# An antibody Fv against a DUF4351 domain-containing protein

The target was a DUF4351 domain-containing protein from a Betaproteobacteria bacterium.

Target sequence: MLAGEQKGMLAGEQKGLLEGEAKVLARLLKRRFGPLPDWASARLRAADAAQLETWADVVLDAMSLVEVLGPPDDD

Starting Fv, numbered sequentially along each chain: VH: QVQLVQSGAEVRKPGASVTVSCKTSGYTFTDHNIVWVRQAPGQGLEWMGVINPNSGETYFAQKFKGRVTLTRDTSTSTVFMELSSLRSDDTAIYYCARDTNDDDDIETLASFEFWGQGTLVTVSS VL: DIVMTQSPLSLPVTPGEAASISCRSSQSLLLGFIPRLVDWYLQKPGQSPQLLIYLIKQRYTGVPHRFSGSGSGTEFTLKISRVEAEDVGVYYCMQELPPHTFGQGTKVEIK

This is the structural model for those sequences.
């Protein structure tokens, strides 16, 4: 179990944690604002840890989905 | 609109069983979980457990495991709560309530927005 | 199990005055970044409980703005800015993670 193998394990764990946090945040957003549009779901899946934590800090105070996640892109 | 209508009051002796029904209307029965909460006379609210009416999956508070059975009949949009091995301290009003989520998961965060009228179950010798 | 402790247990109020009810959870552990989530219910005399506040501070549909929720960690508060006669009853906090647990209740009555 050398440095390279241990480094690969840590990367995998971090990806799993991000996916779990995004799912929990999506549930909170759904409970507050209703079903999530596809753009919001995609943005949550693509977010890094700092972005997810920023959104989590405001999700209970925000007045709308857009106030939490920002406006949808032109996609 | 959404209604939960429960069966009438019951009287039982210690050691017996009781079943309370909760008939739902005004929404798609399988879309929301149903919980059971009881309230002994002069006491507070005590959550008992939850059933997913689509799958039949259940989850119970530890205090009630082994004595509570939750079932449903999708053809009548009705949930049934059976409590067995009754004791005098099981005397309470039993409520059914609908969870706010339309999620299939029974082990998630939930609030209870619609409640049945309550059913008094009296256990006495 | 998570214990929810309410205070006061009895709260006599004069109509038009503010009321404040506290609820404390026995655990403050977060699952990642998820805060401890709390509901507030009112049970009016002879009635079933009704949802007032969910997710700590969100008013349920139709709930008057005089009701507000706040809190974080292990301490949560329900405030009624100007108590009305129809607000009489027993107030319960509940933590939202199954197995759900309720506080003991706070009986609000007009003095």
């Amino acid at each position: 179990m050398l440095a390279g193998e241990q480094k690969g394990m840590l990367a995998g764990e971090q990806k799993g944690l991000l996916e779990g946090e995004a799912k929990v945040l999506a549930r909170l957003l759904k409970r507050r604002f209703g079903p999530l549009p596809d753009w919001a779901s995609a943005r949550l899946r693509a977010a890094d840890a700092a972005q997810l934590e920023t959104w989590a800090d405001v999700v209970l105070d925000a007045m709308s989905l857009v106030e939490v996640l920002g406006p949808p892109d032109d996609d | 609109q959404v209604q939960l209508v429960q069966s009438g009051a019951e009287v039982r002796k210690p050691g017996a069983s009781v079943t309370v029904s909760c008939k739902t209307s005004g929404y798609t029965f399988t879309d929301h979980n149903i919980v059971w909460v009881r309230q002994a006379p002069g006491q507070g609210l005590e959550w008992m457990g939850v059933i997913n009416p689509n799958s039949g999956e259940t989850y119970f508070a530890q205090k009630f495991k082994g004595r509570v059975t939750l079932t449903r009949d999708t053809s009548t949009s009705t949930v049934f709560m059976e409590l067995s091995s009754l004791r005098s301290d099981d005397t309470a009003i039993y409520y059914c309530a609908r969870d706010t989520n339309d999620d299939d998961d029974i082990e998630t965060l939930a609030s209870f927005e619609f409640w049945g009228q309550g059913t008094l179950v009296t256990v006495s010798s | 199990d998570i214990v929810m402790t309410q205070s006061p247990l009895s709260l006599p109020v004069t109509p038009g005055e503010a009321a404040s009810i506290s609820c404390r959870s026995s655990q403050s552990l977060l699952l990642g970044f998820i805060p401890r989530l709390v509901d507030w219910y009112l049970q009016k005399p002879g009635q079933s409980p009704q949802l007032l506040i969910y997710l700590i501070k969100q008013r349920y549909t139709g709930v008057p703005h005089r009701f507000s929720g706040s809190g974080s960690g292990t301490e949560f508060t329900l405030k009624i800015s100007r108590v009305e006669a129809e607000d009489v009853g027993v107030y319960y906090c509940m933590q939202e993670l199954p197995p759900h647990t309720f506080g003991q209740g706070t009986k609000v009555e007009i003095k």

All structures and effects described here were computed, and none has been confirmed by experiment.

## The light-chain loops and CDR-H3

For the VL Ile56Met mutant, the predicted strength of binding persisted. This CDR-L2 isoleucine only grazed target Leu60, and the more flexible methionine did the same. One hydrophobic side chain had replaced another at the margin of the interface, and the starting Fv remained the working design.

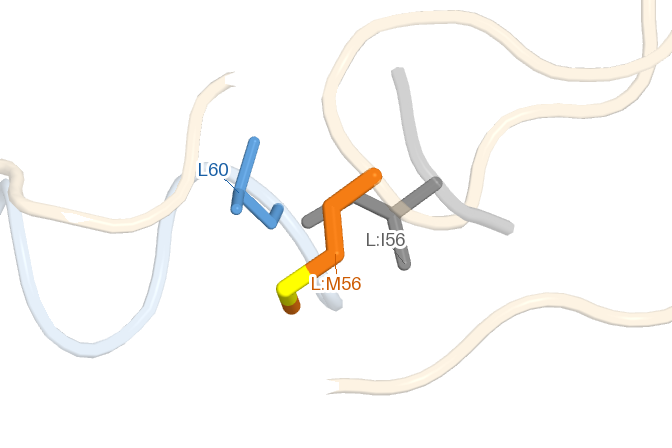
VL Ile56Met beside target Leu60, with the old side chain in gray, the new one in orange and target residues in blue. Each close-up shows one of several predicted models, with close polar atoms joined by dashes; the discussion ignores those that don't recur across predictions.

VH Thr108Trp, in CDR-H3, was expected to leave affinity intact. The threonine had just brushed target Arg27, whereas the indole lay against target Lys23, Val24 and Arg27, and VL Ile34 picked up target Leu28. Tryptophan suits the aliphatic stems of lysine and arginine, but the added contact brought no clear advantage and the swap was not kept.

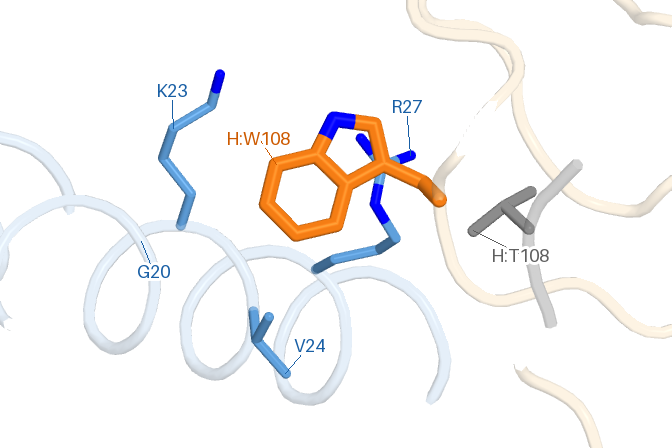
VH Thr108Trp with target Gly20, Lys23, Val24 and Arg27.

Compared with the working design, VL Ile34His produced equivalent predicted binding. The CDR-L1 isoleucine had rested on target Val24, and the histidine settled on Gly20 instead. Glycine leaves an open spot on a helix where a flat ring can lie, so one modest contact may have paid for the other. Isoleucine stayed.

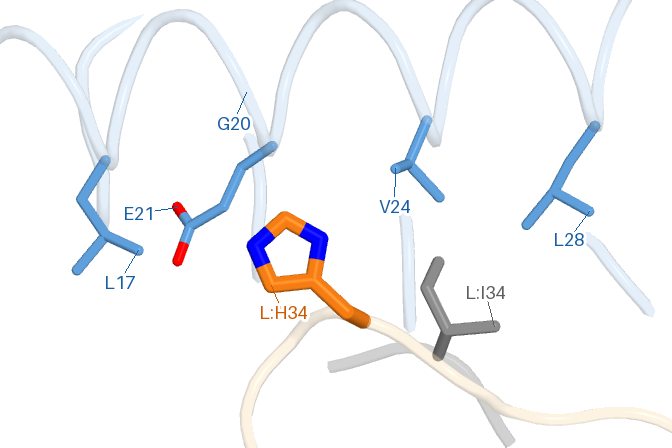
VL Ile34His with target Leu17, Gly20, Glu21, Val24 and Leu28.

## The acidic stretch of CDR-H3

The modelled affinity of the VH Asp103Arg mutant was seemingly unchanged. The aspartate had formed a salt bridge with target Arg27, while the arginine found no lasting partner. Reversing a charge beside a basic helix might look costly, but an exposed ion pair is often worth little, and a long arginine can turn toward solvent. The swap was set aside.

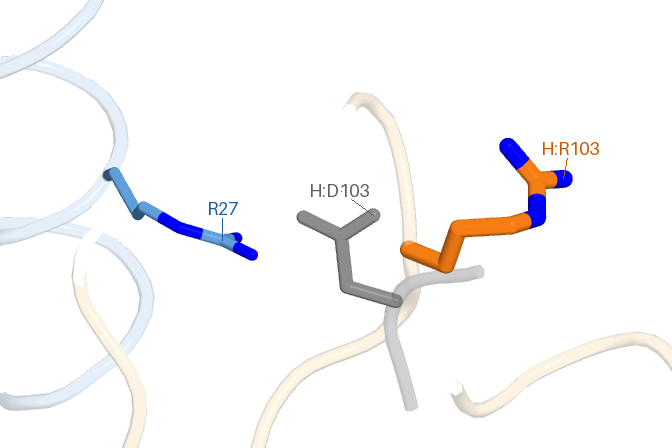
VH Asp103Arg with target Arg27.

In the VH Asp102Gly mutant, predicted recognition of the target about equalled that of the working design. The salt bridge to target Lys30 went with the side chain, and glycine made no stable contact. This ion pair too appeared dispensable, though the working design kept its aspartate.

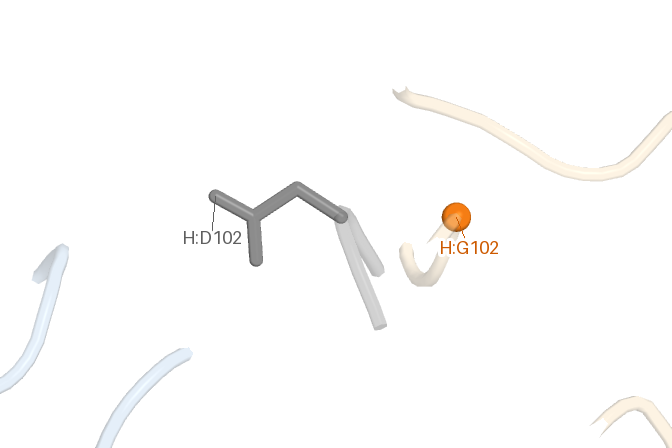
VH Asp102Gly, with the old binder laid onto the new pose and no target residue near enough to be drawn.

## CDR-L1 and its neighbours

With VL Phe33Val, recognition of the target was predicted to improve. The phenylalanine had leaned on target Glu21 and Ala56. Valine packed against target Glu53, and its backbone formed a hydrogen bond to Glu21. The smaller side chain probably let the loop approach the helices closely enough for its main chain to take part. This mutant became the working design.

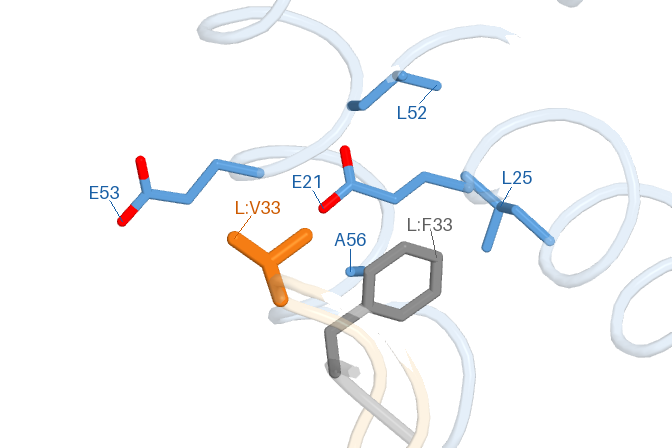
VL Phe33Val with target Glu21, Leu25, Leu52, Glu53 and Ala56.

For the combination VH Asn101His/VL Pro35Tyr/VL Leu97Phe, the computed strength of binding shrank. VH His101 lay against target Arg27, Lys30 and Arg31, where asparagine had only grazed Arg31. In CDR-L1, VL Tyr35 lost the proline's light touch on target Leu60, and in CDR-L3, VL Phe97 just reached target Val24, which leucine had not.

The pose also shifted. VL Val33 lost both its hydrogen bond to target Glu21 and its packing on Glu53, and VH Asp102 parted from target Lys30. Losing the newly acquired CDR-L1 contacts plausibly explained the decline, but no single swap could be blamed, and none was kept.

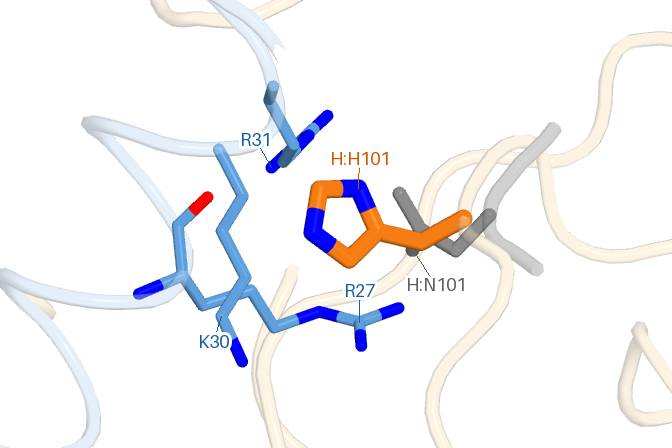
VH Asn101His, one of the swaps in this mutant, with target Arg27, Lys30 and Arg31.

## The heavy chain along the basic helix

VH Asn101Asp was expected to leave affinity where it stood. In place of asparagine's glancing contact with target Arg31, the aspartate packed against Arg27 and Arg31 and formed salt bridges with both. VH Asp102 gained a backbone hydrogen bond to target Lys30, and VH Asp103 and Leu109 closed in on Arg27. The charges were well matched, but the cost of stripping water from them may have offset the gain. Asparagine was retained.

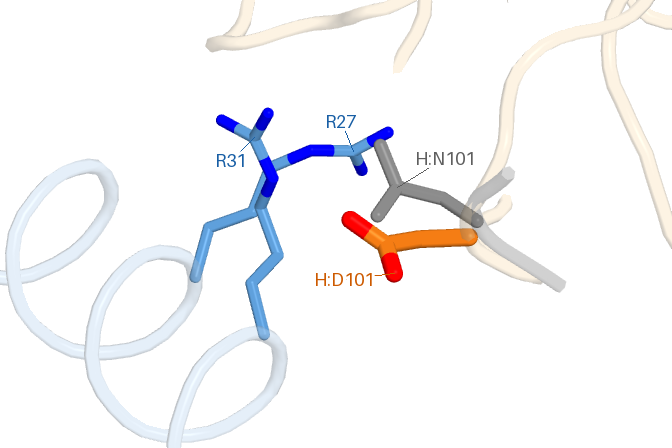
VH Asn101Asp with target Arg27 and Arg31.

Set against the working design, VH Asp105Asn gave comparable modelled binding. Acid and amide alike only skimmed target Arg27, although VH Leu109 gained packing on that arginine. The charge at this CDR-H3 position seemed to matter little, and the swap was not adopted.

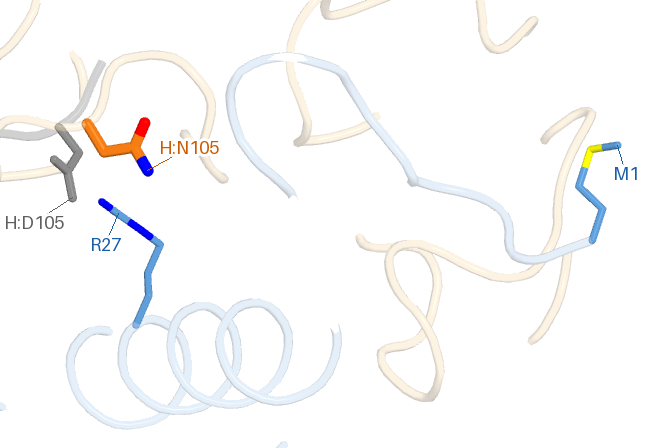
VH Asp105Asn with target Met1 and Arg27.

The predicted affinity of the VH Glu107Asp mutant also appeared to be the same. Neither acid held a contact with the target, so shortening this CDR-H3 side chain had little to disturb. VL Ile34 gained packing on target Glu21, but the working design stood.

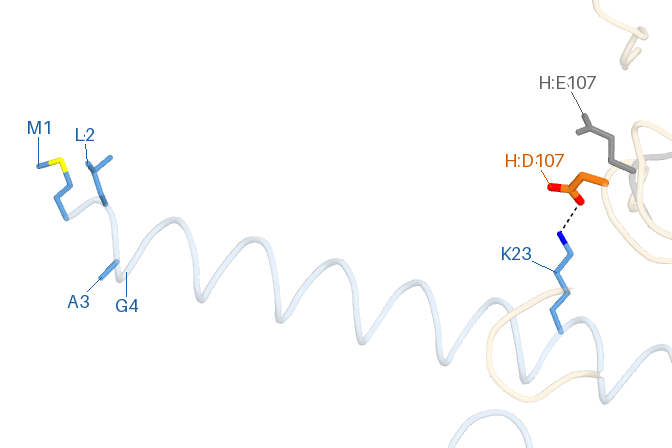
VH Glu107Asp with target Met1, Leu2, Ala3, Gly4 and Lys23.

In the VH Tyr59Leu mutant, computed recognition was on a par with the working design. This CDR-H2 position made no consistent contact as either tyrosine or leucine, which fitted its indifference to the swap. Elsewhere, VL Val33 reached target Leu52 and VL Ile34 reached Glu21, to no clear benefit. Tyrosine stayed.

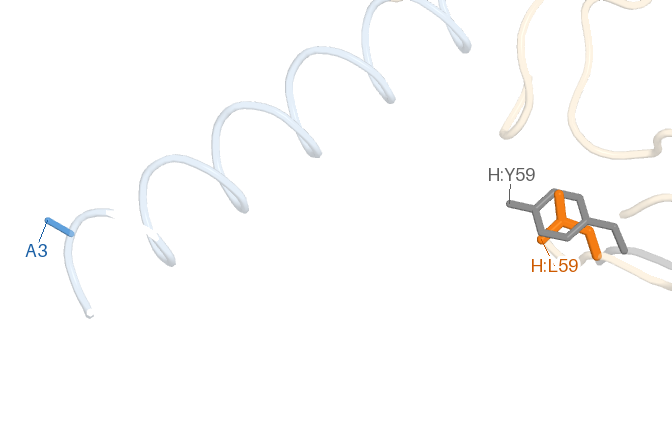
VH Tyr59Leu with target Ala3.

## Around target Val24, Leu28 and Leu60

With VH Leu109Met/VL Leu97Val/VL Pro98Ile, recognition was predicted to continue unaltered. VH Leu109 in CDR-H3 had packed on target Val24 and Leu28, and methionine held only Val24. The CDR-L3 positions stayed out of steady contact before and after, while VL Ile34 again met target Glu21. Methionine seemed an adequate hydrophobic substitute, at least in this company, but the set was not carried forward.

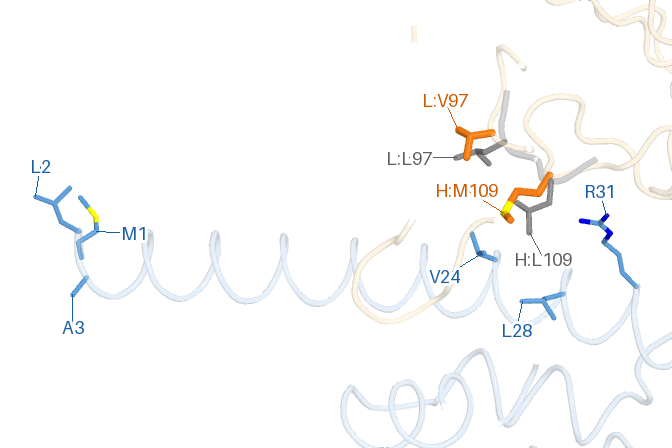
VH Leu109Met and VL Leu97Val with target Met1, Leu2, Ala3, Val24, Leu28 and Arg31.

For VH Leu109Lys, the modelled strength of binding fell. Leucine's packing on target Val24 and Leu28 gave way to faint contact with Val24 and Arg31. Because methionine had let go of Leu28 without evident cost, the likelier trouble was a positive charge on a nonpolar patch bordered by arginines. New hydrogen bonds from VL Gln58 to target Arg32 and the Leu60 backbone did not make up for it, and the swap was dropped.

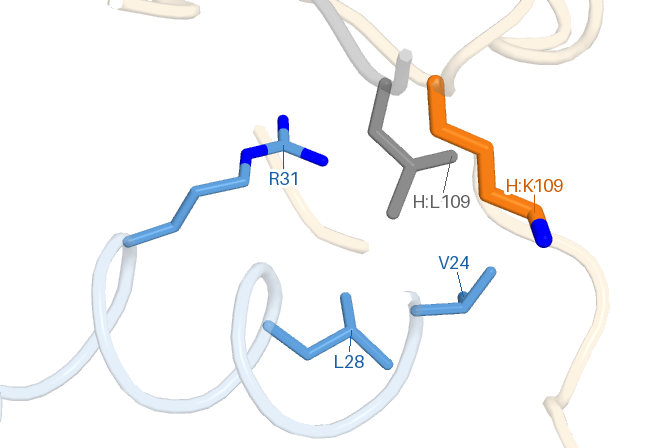
VH Leu109Lys with target Val24, Leu28 and Arg31.

VL Leu37Val, in CDR-L1, was expected to raise affinity. Valine packed on target Leu28 and Leu60 just as leucine had, and VL Ile34 added packing on target Glu21. That addition had also appeared in neutral mutants, so the contacts did not really explain the gain. Perhaps the shorter, branched side chain fitted this hydrophobic surface with less crowding. The swap joined VL Val33 in the working design.

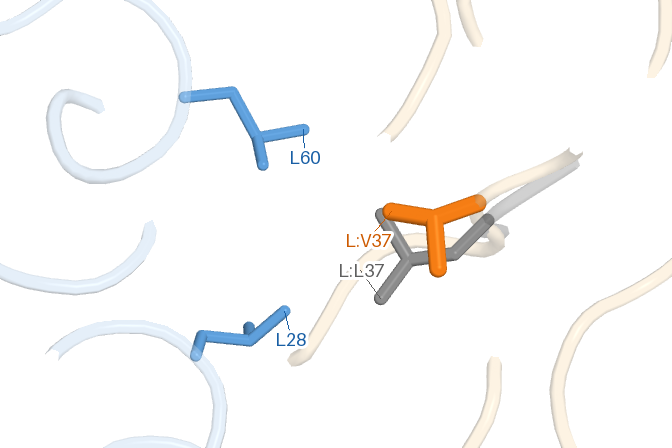
VL Leu37Val with target Leu28 and Leu60.

Relative to that design, VH Asp102Ala/VL Arg36Met/VL Gln58Asn produced tighter predicted binding. VH Ala102 gave up the salt bridge to target Lys30. In CDR-L1, VL Met36 lightly touched target Leu60, where arginine had made no firm contact, and in CDR-L2, VL Asn58 withdrew from glutamine's slight contacts with target Arg32 and Leu60. VL Leu55 gained packing on target Leu28, while VL Lys57 lost its salt bridge to target Asp61.

Trading ion pairs for nonpolar contact may have helped, but the swaps came together and none could be credited alone. All three entered the working design.

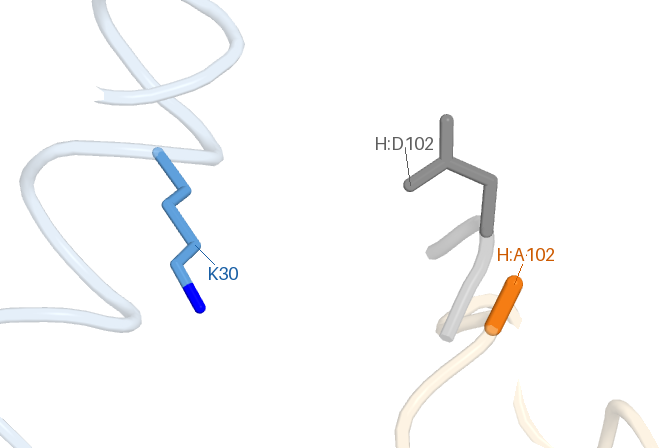
VH Asp102Ala, one of the swaps in this mutant, with target Lys30.

The computed affinity of the VH Leu109Phe mutant was apparently lower. Leucine by now lay against target Val24, Arg27 and Leu28, and phenylalanine kept these partners and added Arg31. VL Leu31 gained target Val24, but VL Leu55 lost Leu28. The rigid ring may have been too bulky, altering how the light chain sat on the same patch. Leucine was kept.

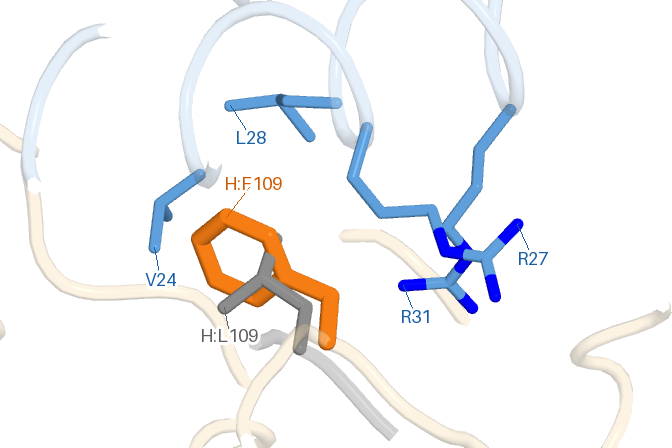
VH Leu109Phe with target Val24, Arg27, Leu28 and Arg31.

With VH Leu109Pro, recognition was predicted to stay about level. Proline preserved the packing on target Val24, Arg27 and Leu28, suggesting that a compact aliphatic residue was enough. VL Lys57 regained its salt bridge to target Asp61, while VL Leu31 lost target Leu17 and Glu21. VL Leu55 lost Leu28 here too, so that loss alone was unlikely to explain the phenylalanine result. The swap was not taken up.

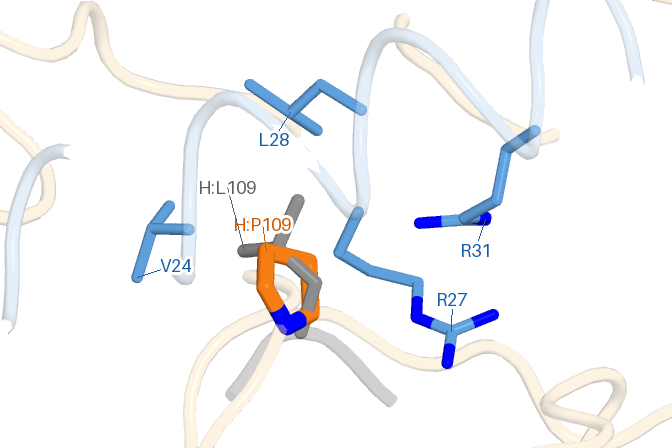
VH Leu109Pro with target Val24, Arg27, Leu28 and Arg31.

## The interface as a whole

The best design carried VH Asp102Ala and VL Phe33Val/Arg36Met/Leu37Val/Gln58Asn. It was predicted to bind far better than the starting Fv, although its modelled interface was only moderately confident.

Final sequence: VH: QVQLVQSGAEVRKPGASVTVSCKTSGYTFTDHNIVWVRQAPGQGLEWMGVINPNSGETYFAQKFKGRVTLTRDTSTSTVFMELSSLRSDDTAIYYCARDTNADDDIETLASFEFWGQGTLVTVSS VL: DIVMTQSPLSLPVTPGEAASISCRSSQSLLLGVIPMVVDWYLQKPGQSPQLLIYLIKNRYTGVPHRFSGSGSGTEFTLKISRVEAEDVGVYYCMQELPPHTFGQGTKVEIK

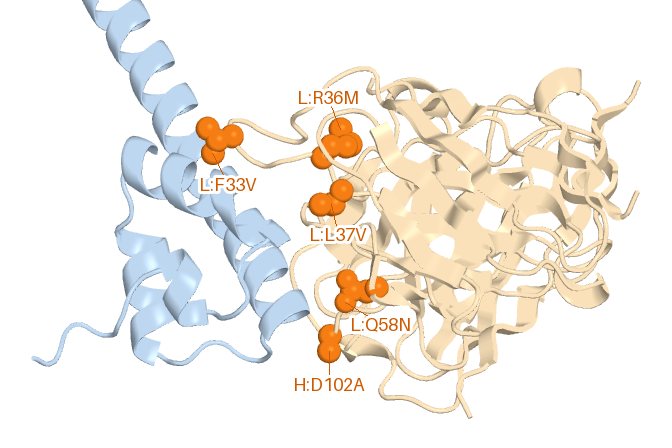
The final complex, with the target in pale blue, the binder in pale orange and the side chains changed from the start as orange spheres.

The predictions favored close aliphatic packing on the target's helices. In the final model, VL Leu31, Val33 and Ile34 covered the surface around target Leu17, Glu21, Val24, Leu25, Glu53 and Ala56, with the Val33 backbone bonded to Glu21. VL Pro35 and Val37 met target Leu60, and VL Leu55 and VH Leu109 shared Leu28. Valine was preferred to the larger original residues at VL 33 and 37. VH 109 favored a nonpolar, nonaromatic side chain, accepting leucine, proline and, in combination, methionine.

The target's basic residues took polar partners: VH Ser111 and VL Glu96 at Arg31, both untested, and VH Asn101, Asp103 and Asp105 along Lys23, Arg27 and Lys30. Adding or removing individual salt bridges from CDR-H3 made little predicted difference, and neither did extra bulk at VH 108. What the predictions argued against was lysine or phenylalanine at VH 109 and, less certainly, combinations of larger residues that pulled VL Val33 away from target Glu21.